Design review of a nanobody against a Christensenella HicB-like protein

The site on this target, a HicB-like antitoxin domain-containing protein from Christensenella, poses a problem of mixed chemistry. Its strands expose hydrophobic side chains among histidines and charged groups, so a binder has to cover the nonpolar surface while leaving the polar neighbours either paired or in water. All structures and binding outcomes here are computed, and none comes from an experiment.

Target sequence: MCKYSYPAVFKKEHTLYIGHFPDLDCPIAFGHSFEDAYEMAEEELLLLLYDREAGHKSIPHPTPAGKIAEEQGNIVLVIMIDTQTVSGP

Starting nanobody: QVQLVESGGRLVQTGGSLRLSCAASGDISSVLALGWFRQAPGKEREFVAAISWSGGITYYADSVAGRFTISRDNAKNTVALQMNSLKPEDTAIYYCAAFTTVGGRATIDYWGQGTQVTVSS

Predicted complex (target, then binder):
């Protein structure tokens, strides 16, 4: 299984955009803009899931995006990645 | 509850260096990252630097990139900000902040009391 979709939640805090995956232990994503935070989150998701596949570790099931409560100031998006696109070092 | 205590702020001259420290204590199991924000008189609080609790990923405001380095001390649940090539524009109260999770989303729930950094010309 090489393709995955997970919901991510983004928020602006002062001059910083932050992003996080409710279902995963990814590092928090940071950006100067929403687009930068999204790109960081996408890369972190890809690397986390690639490492879990390579280590034959369990991969949590994603929470459906519709079940994540939308609050004022938050953006909920589904991020899709394919672990076969991981480049070497 | 999480407590954050900053230290190290003082007066330095332009071009000088300074190291700030932030100690986190309390219920830190929900902390995703620690970071530094600053607020100059008459301006809004702005992001400076952050480091993730796991993975050690760092992120910097453009205005400080290349001059400031954030690092983590694994032994003491502390984060440090090494500030080099200081400019008068860096004068501000520097606040430590904890990024935590609430309901599956990241937010900043905890702030320190701040430490004053003054850079003279």
């Amino acid at each position: 299984m090489c393709k995955y979709s997970y919901p991510a939640v983004f928020k602006k805090e002062h001059t910083l955009y932050i992003g996080h995956f409710p279902d995963l232990d990814c590092p928090i994503a940071f950006g100067h803009s929403f687009e930068d935070a999204y790109e960081m989150a996408e890369e972190e998701l890809l690397l986390l899931l690639y490492d879990r596949e390579a280590g034959h570790k369990s991969i949590p099931h994603p929470t459906p995006a519709g079940k994540i409560a939308e609050e004022q100031g938050n953006i909920v998006l589904v991020i899709m990645i394919d672990t076969q696109t991981v480049s070497g070092p | 509850q999480v407590q954050l205590v900053e230290s190290g702020g003082r007066l330095v001259q332009t071009g000088g260096s300074l190291r700030l420290s932030c100690a986190a204590s309390g219920d830190i199991s929900s902390v995703l990252a620690l970071g530094w924000f600053r607020q100059a008189p008459g301006k809004e609080r702005e992001f400076v630097a952050a480091i993730s609790w796991s993975g050690g990923i760092t992120y910097y405001a453009d205005s400080v990139a290349g001059r400031f380095t954030i690092s983590r001390d694994n032994a003491k649940n502390t984060v440090a900000l090494q500030m080099n090539s200081l400019k008068p524009e860096d004068t501000a109260i520097y606040y430590c902040a904890a990024f935590t999770t609430v309901g599956g989303r990241a937010t900043i729930d905890y702030w320190g009391q701040g430490t004053q950094v003054t850079v003279s010309s």

Numbering runs sequentially along each chain, without an antibody scheme. In the starting model, the binder's CDR3 lies across target I18, H20 and I28 and reaches K11 and E13, while CDR2 meets target P27, F30 and H32. The framework adds contacts from target H14 to L16 and at H32. Each candidate carries mutations in the binder and is compared with the reference, the best design up to that point.

1. The candidate with Y59G and R105E ranks lower than the starting design. In the reference, binder Y59 covers target L16, F30 and G31 and hydrogen-bonds to H32, while binder R105 forms a salt bridge with target E71. Losing the ring or reversing the charge could be responsible, but the candidate has no reliably modelled complex to inspect.

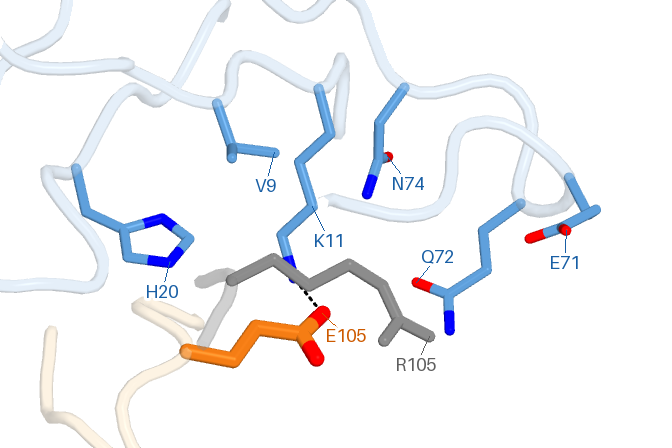
R105E near target V9, E71 and N74, with the old side chain in gray, the new one in orange and target residues in blue. In every panel, a dashed line is a polar contact in that particular model; the text counts only contacts that most of the models share.

2. F99G sends computed binding sharply down. The CDR3 phenylalanine sits in a hydrophobic patch formed by target L16, I18, I28 and F30. Glycine presumably leaves this patch unfilled, although the candidate's placement is too uncertain to show it.

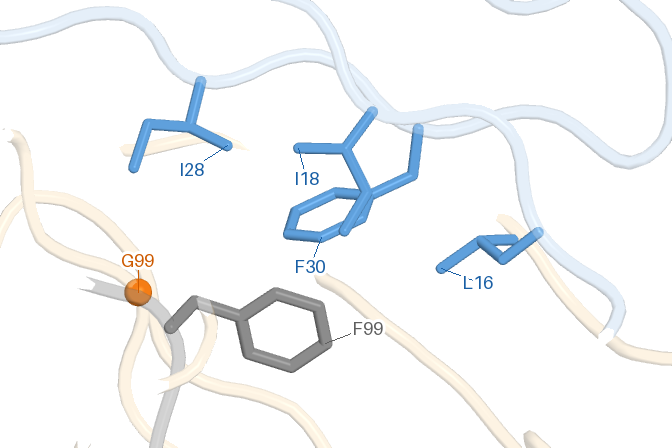
F99G beside target L16, I18, I28 and F30.

3. R105A comes out ahead in the prediction and is carried forward. Alanine keeps this CDR3 position against target V9 and gives up the salt bridge to E71. That ion pair may contribute too little to repay the cost of immobilising and partly desolvating a long arginine.

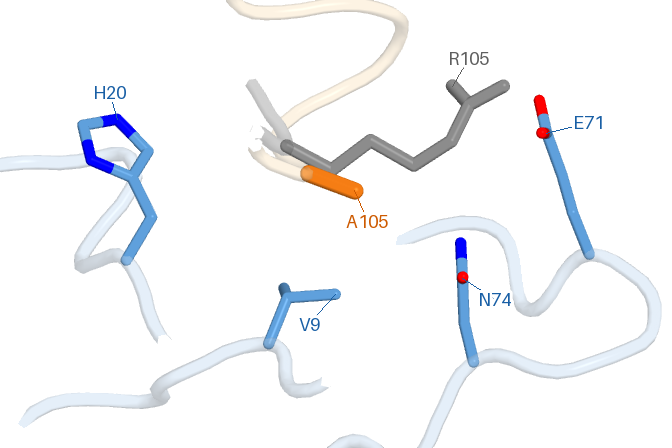
R105A with target V9, H20, E71 and N74.

4. Together, Y59N and T107N rank far lower. They replace the tyrosine spanning target L16, F30 and H32, and the CDR3 threonine that hydrogen-bonds to target K11 and E13. Asparagine is probably a poor substitute for the broad ring, but no dependable pose emerges and the two effects cannot be separated.

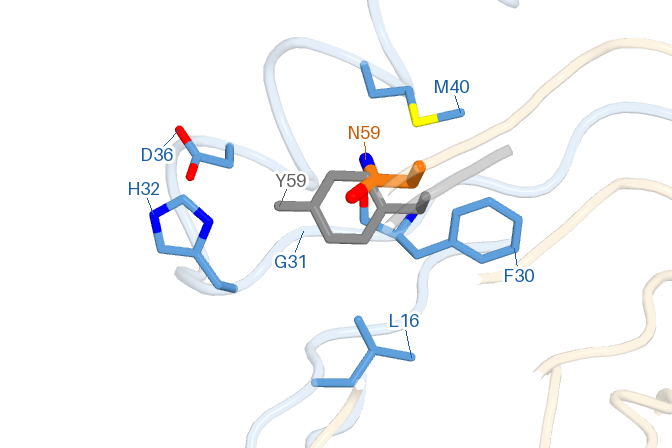
Y59N near target L16, F30, G31 and H32.

5. With Y59Q alone, computed binding goes down. Glutamine touches target F30 and hydrogen-bonds to its backbone, but loses the tyrosine's contacts with L16, G31 and H32. Binder A33 also meets target F30, while binder I57 leaves target P27. A flexible amide apparently cannot replace a ring that both covers surface and presents a hydroxyl.

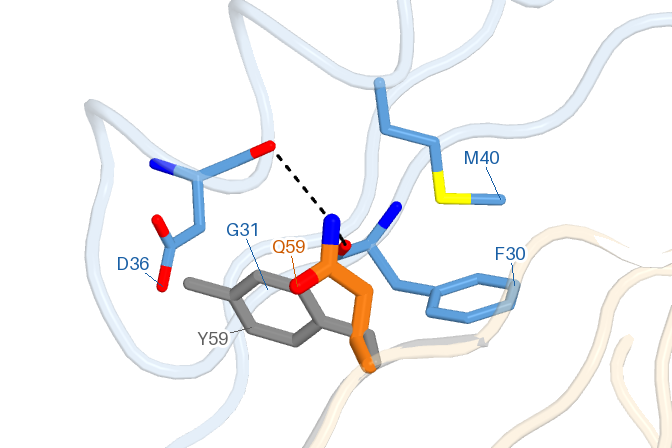
Y59Q near target F30, G31 and M40, with the old binder laid onto the new pose.

6. T107V leaves computed binding about level, and the reference stands. Valine has a methyl in place of threonine's hydroxyl, so it still rests against target K11 but drops the hydrogen bonds to K11 and E13. Those bonds seem to offer little net gain, perhaps because water serves the charged groups equally well.

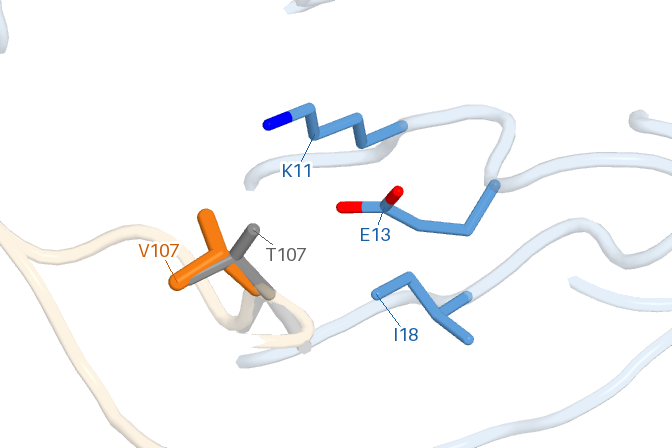
T107V beside target K11, E13 and I18.

7. F99V ranks about the same as the reference and is not kept. Valine retains target I18 and I28 but no longer reaches L16 or F30, and binder A33 picks up contact with the latter. Binder A105 leaves target V9, and binder T107 loses its hydrogen bonds. Set against the glycine result, this suggests that partial hydrophobic filling of the patch is enough.

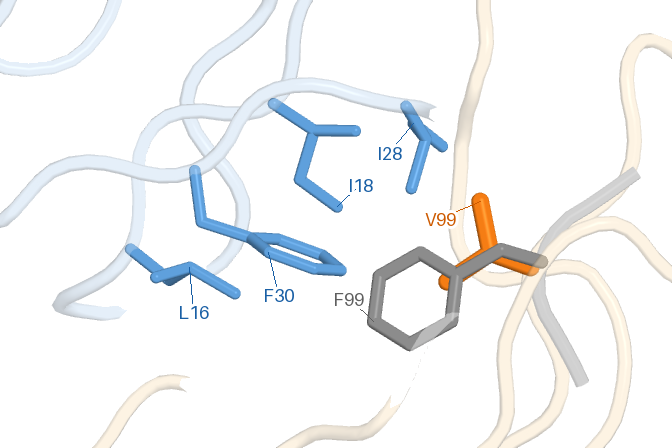
F99V among target L16, I18, I28 and F30.

8. F99Y falls far behind in the prediction. Like valine, tyrosine keeps target I18 and I28 and loses L16 and F30, so these contacts do not explain the gap. Elsewhere, binder S52 meets target P27 and binder D62 loses its hydrogen bond to target H32. One plausible cost is the added hydroxyl in nonpolar surroundings.

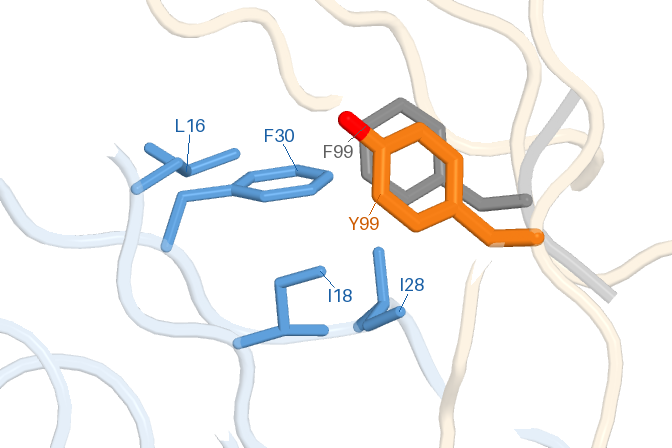
F99Y with target L16, I18, I28 and F30.

9. Combining A50D and T101V brings computed binding down. In CDR2, alanine lies against target F30, whereas aspartate meets target P27, hydrogen-bonds to the I28 backbone and approaches the like charge of target E44. In CDR3, valine nearly loses threonine's contact with target H20. The nanobody shifts, its framework leaving target H14 and T15 for F30 and M40. Charge repulsion may contribute, though neither mutation is isolated.

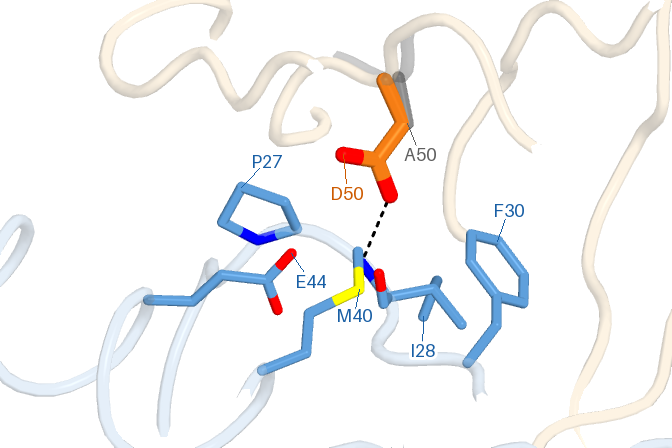
A50D near target P27, I28, F30 and E44, with the old binder laid onto the new pose.

10. S52E with A106S ranks lower. The CDR2 glutamate closes in on target P27, which the original serine only grazes, but CDR3 position 106 loses its hold on target H20 and I28. Binder L32 also leaves target H20, and other CDR3 contacts with target V9 and K11 lapse. A less well seated CDR3 could explain the drop, with either mutation contributing.

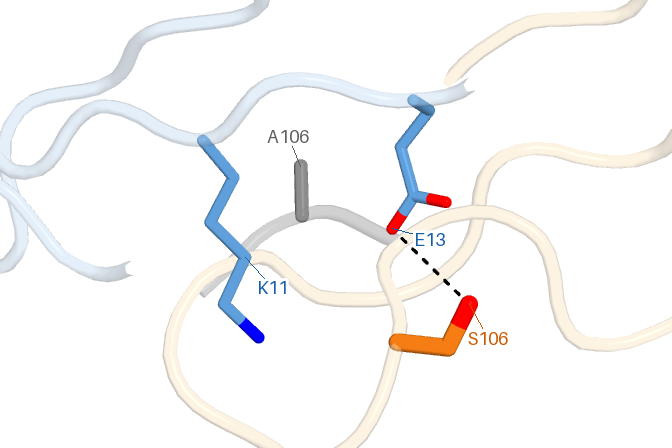
A106S near target K11 and E13, with the old binder laid onto the new pose.

11. Computed binding goes down steeply with A50E. Glutamate trades alanine's contact with target F30 for contact with I28 and a hydrogen bond to its backbone, ending up near target E44. The pose shifts again: the binder's own E44 reaches target H32, and framework contacts with target H14 and T15 are lost. An acid at position 50 appears to disturb the whole arrangement through charge, size or both.

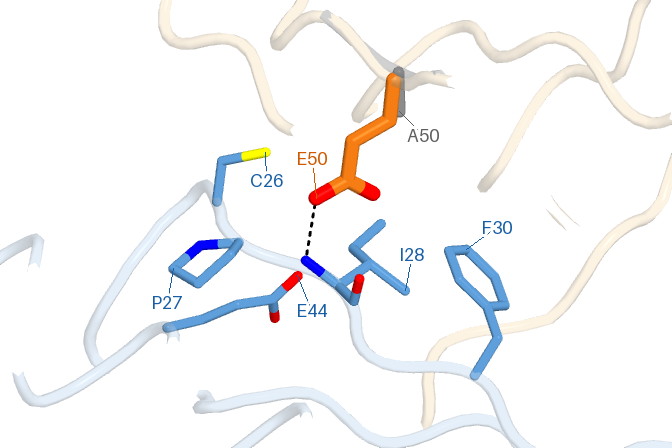
A50E near target I28, F30 and E44, with the old binder laid onto the new pose.

12. The pair T101E and I108V ranks higher, and both mutations enter the reference. Glutamate keeps threonine's contact with target H20 and adds a hydrogen bond, a natural pairing for a carboxylate and a histidine. Valine preserves isoleucine's contact and backbone hydrogen bond with target E13. The new bond is an attractive explanation, but neither CDR3 mutation is tested alone.

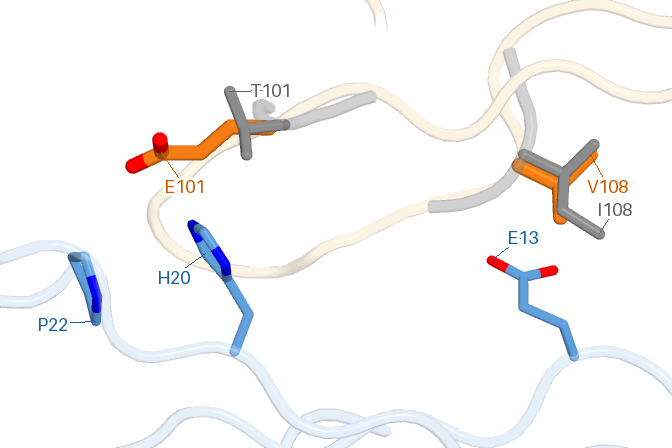
T101E and I108V with target E13, H20 and P22.

13. F99L plus G104V finishes roughly even in the prediction and is not carried forward. Leucine holds target I18 and I28 but gives up L16 and F30. At CDR3 position 104, where glycine hardly meets the target, valine reaches target V9 and I68, while binder A105 leaves V9. The mutations may each be neutral or may offset each other.

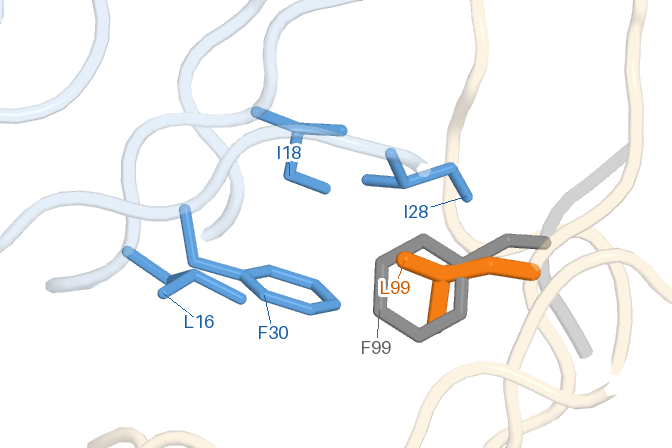
F99L beside target L16, I18, I28 and F30.

14. Y59V and A105L put the candidate far behind in the prediction. Valine still touches target L16 and F30 but loses G31 and H32, and leucine adds target N74 to the existing V9 contact. Binder D62 also parts from target H32, and binder E46 from target T15. The losses around H32 are a likely cause, given Y59Q, although leucine may share the blame.

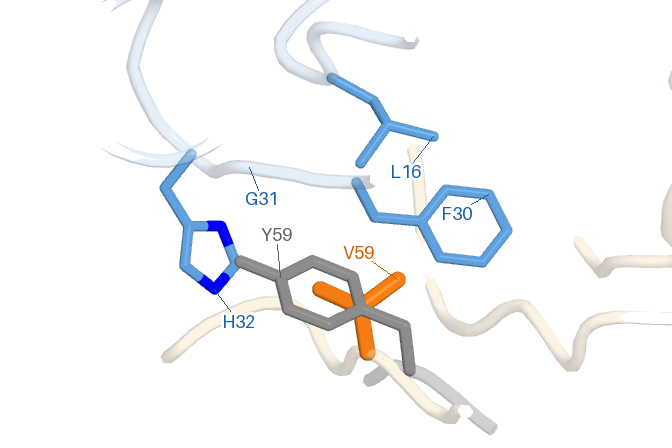
Y59V with target L16, F30, G31 and H32.

15. With I57F and G104W, computed binding is essentially unchanged, so the reference stays. CDR2 position 57 switches from target P27 to M40. Tryptophan spreads over target P22, T63, K67, I68 and E71, but binder A105 leaves target V9 and binder V108 loses its backbone hydrogen bond to target E13. These losses may cancel the benefit of the extra coverage.

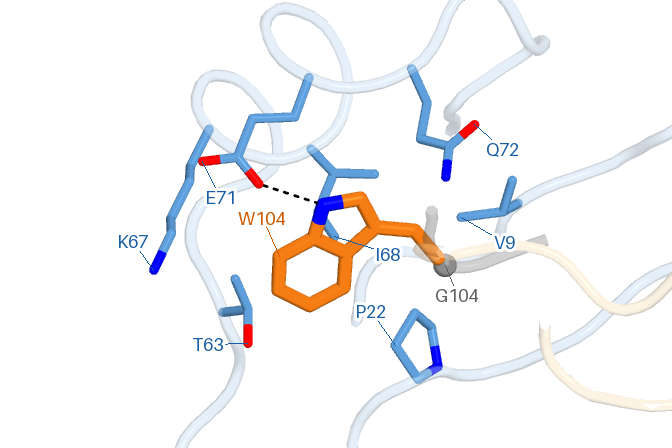
G104W among target P22, T63, K67, I68 and E71.

16. A50W ranks far lower. Tryptophan extends beyond alanine's contact with target F30 to C26, P27 and I28. New contacts appear elsewhere too, but binder R45, E46 and F47 lose interactions with target H14 and T15. Since this side chain is uncharged, bulk alone seems able to unseat the framework.

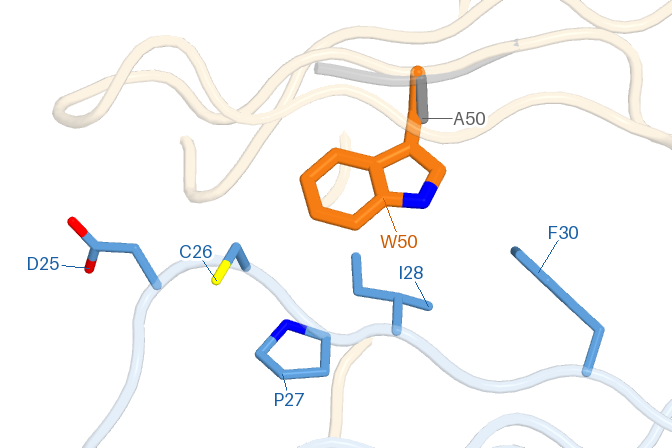
A50W near target C26, P27, I28 and F30, with the old binder laid onto the new pose.

17. G103D makes no appreciable difference to computed binding and is left out. The CDR3 glycine only skims target I68, A69 and E71, whereas aspartate lies against E71 despite their like charges. Water may screen the repulsion, or the added contact may balance it.

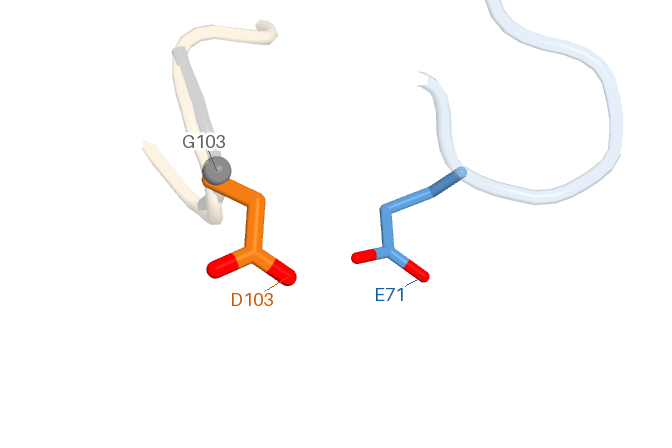
G103D beside target E71.

18. With G104Y, computed binding goes up, and the candidate becomes the reference. Glycine makes only glancing contact with target V9, H20 and P22, while tyrosine settles against P22 and I68. Binder A105 leaves target V9, but the backbone hydrogen bond from binder V108 to target E13 survives, unlike in candidate 15. The ring probably adds useful nonpolar contact with little disturbance to the loop.

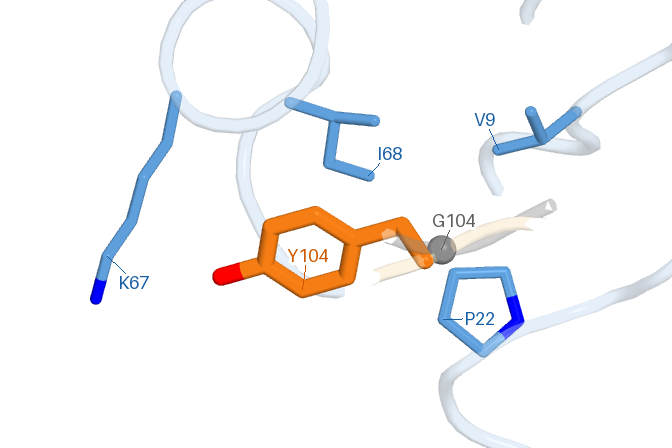
G104Y with target V9, P22, K67 and I68.

Candidate 18 is the best design overall. It carries T101E, G104Y, R105A and I108V, all in CDR3, ranks far higher than the starting nanobody and has a confidently predicted interface.

Final sequence: QVQLVESGGRLVQTGGSLRLSCAASGDISSVLALGWFRQAPGKEREFVAAISWSGGITYYADSVAGRFTISRDNAKNTVALQMNSLKPEDTAIYYCAAFTEVGYAATVDYWGQGTQVTVSS

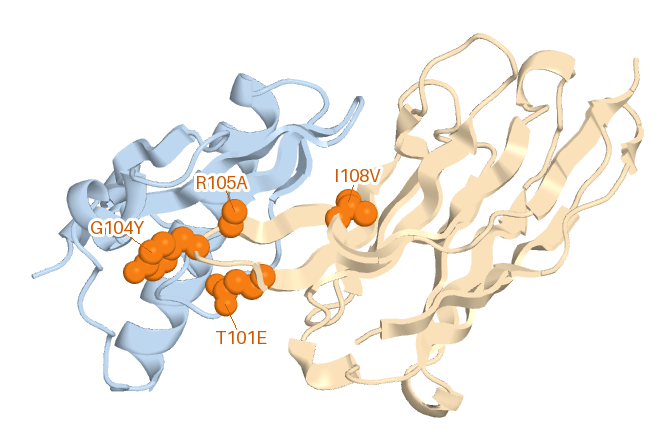
The whole final complex, with the target in pale blue, the binder in pale orange and the side chains that differ from the start as orange spheres.

The predictions favor a binder that keeps its central contacts around target F30 and its framework seated against target H14, T15 and H32. Binder position 59 does best as tyrosine, which covers target L16 and F30 while hydrogen-bonding to H32. Position 50 does best as a small alanine. Position 99 calls for a hydrophobic side chain, with valine comparable to phenylalanine and leucine tolerated alongside G104V.

Elsewhere in CDR3, the predictions favor tyrosine at 104 against target P22 and I68, alanine over arginine at 105, and glutamate at 101 facing target H20 in combination with valine at 108. Alanine is the safer choice at 106, while 107 accepts valine and 103 accepts aspartate. The changes to avoid, on this computed evidence, are acids or bulk at 50, replacement of the tyrosine at 59, and glycine or tyrosine at 99.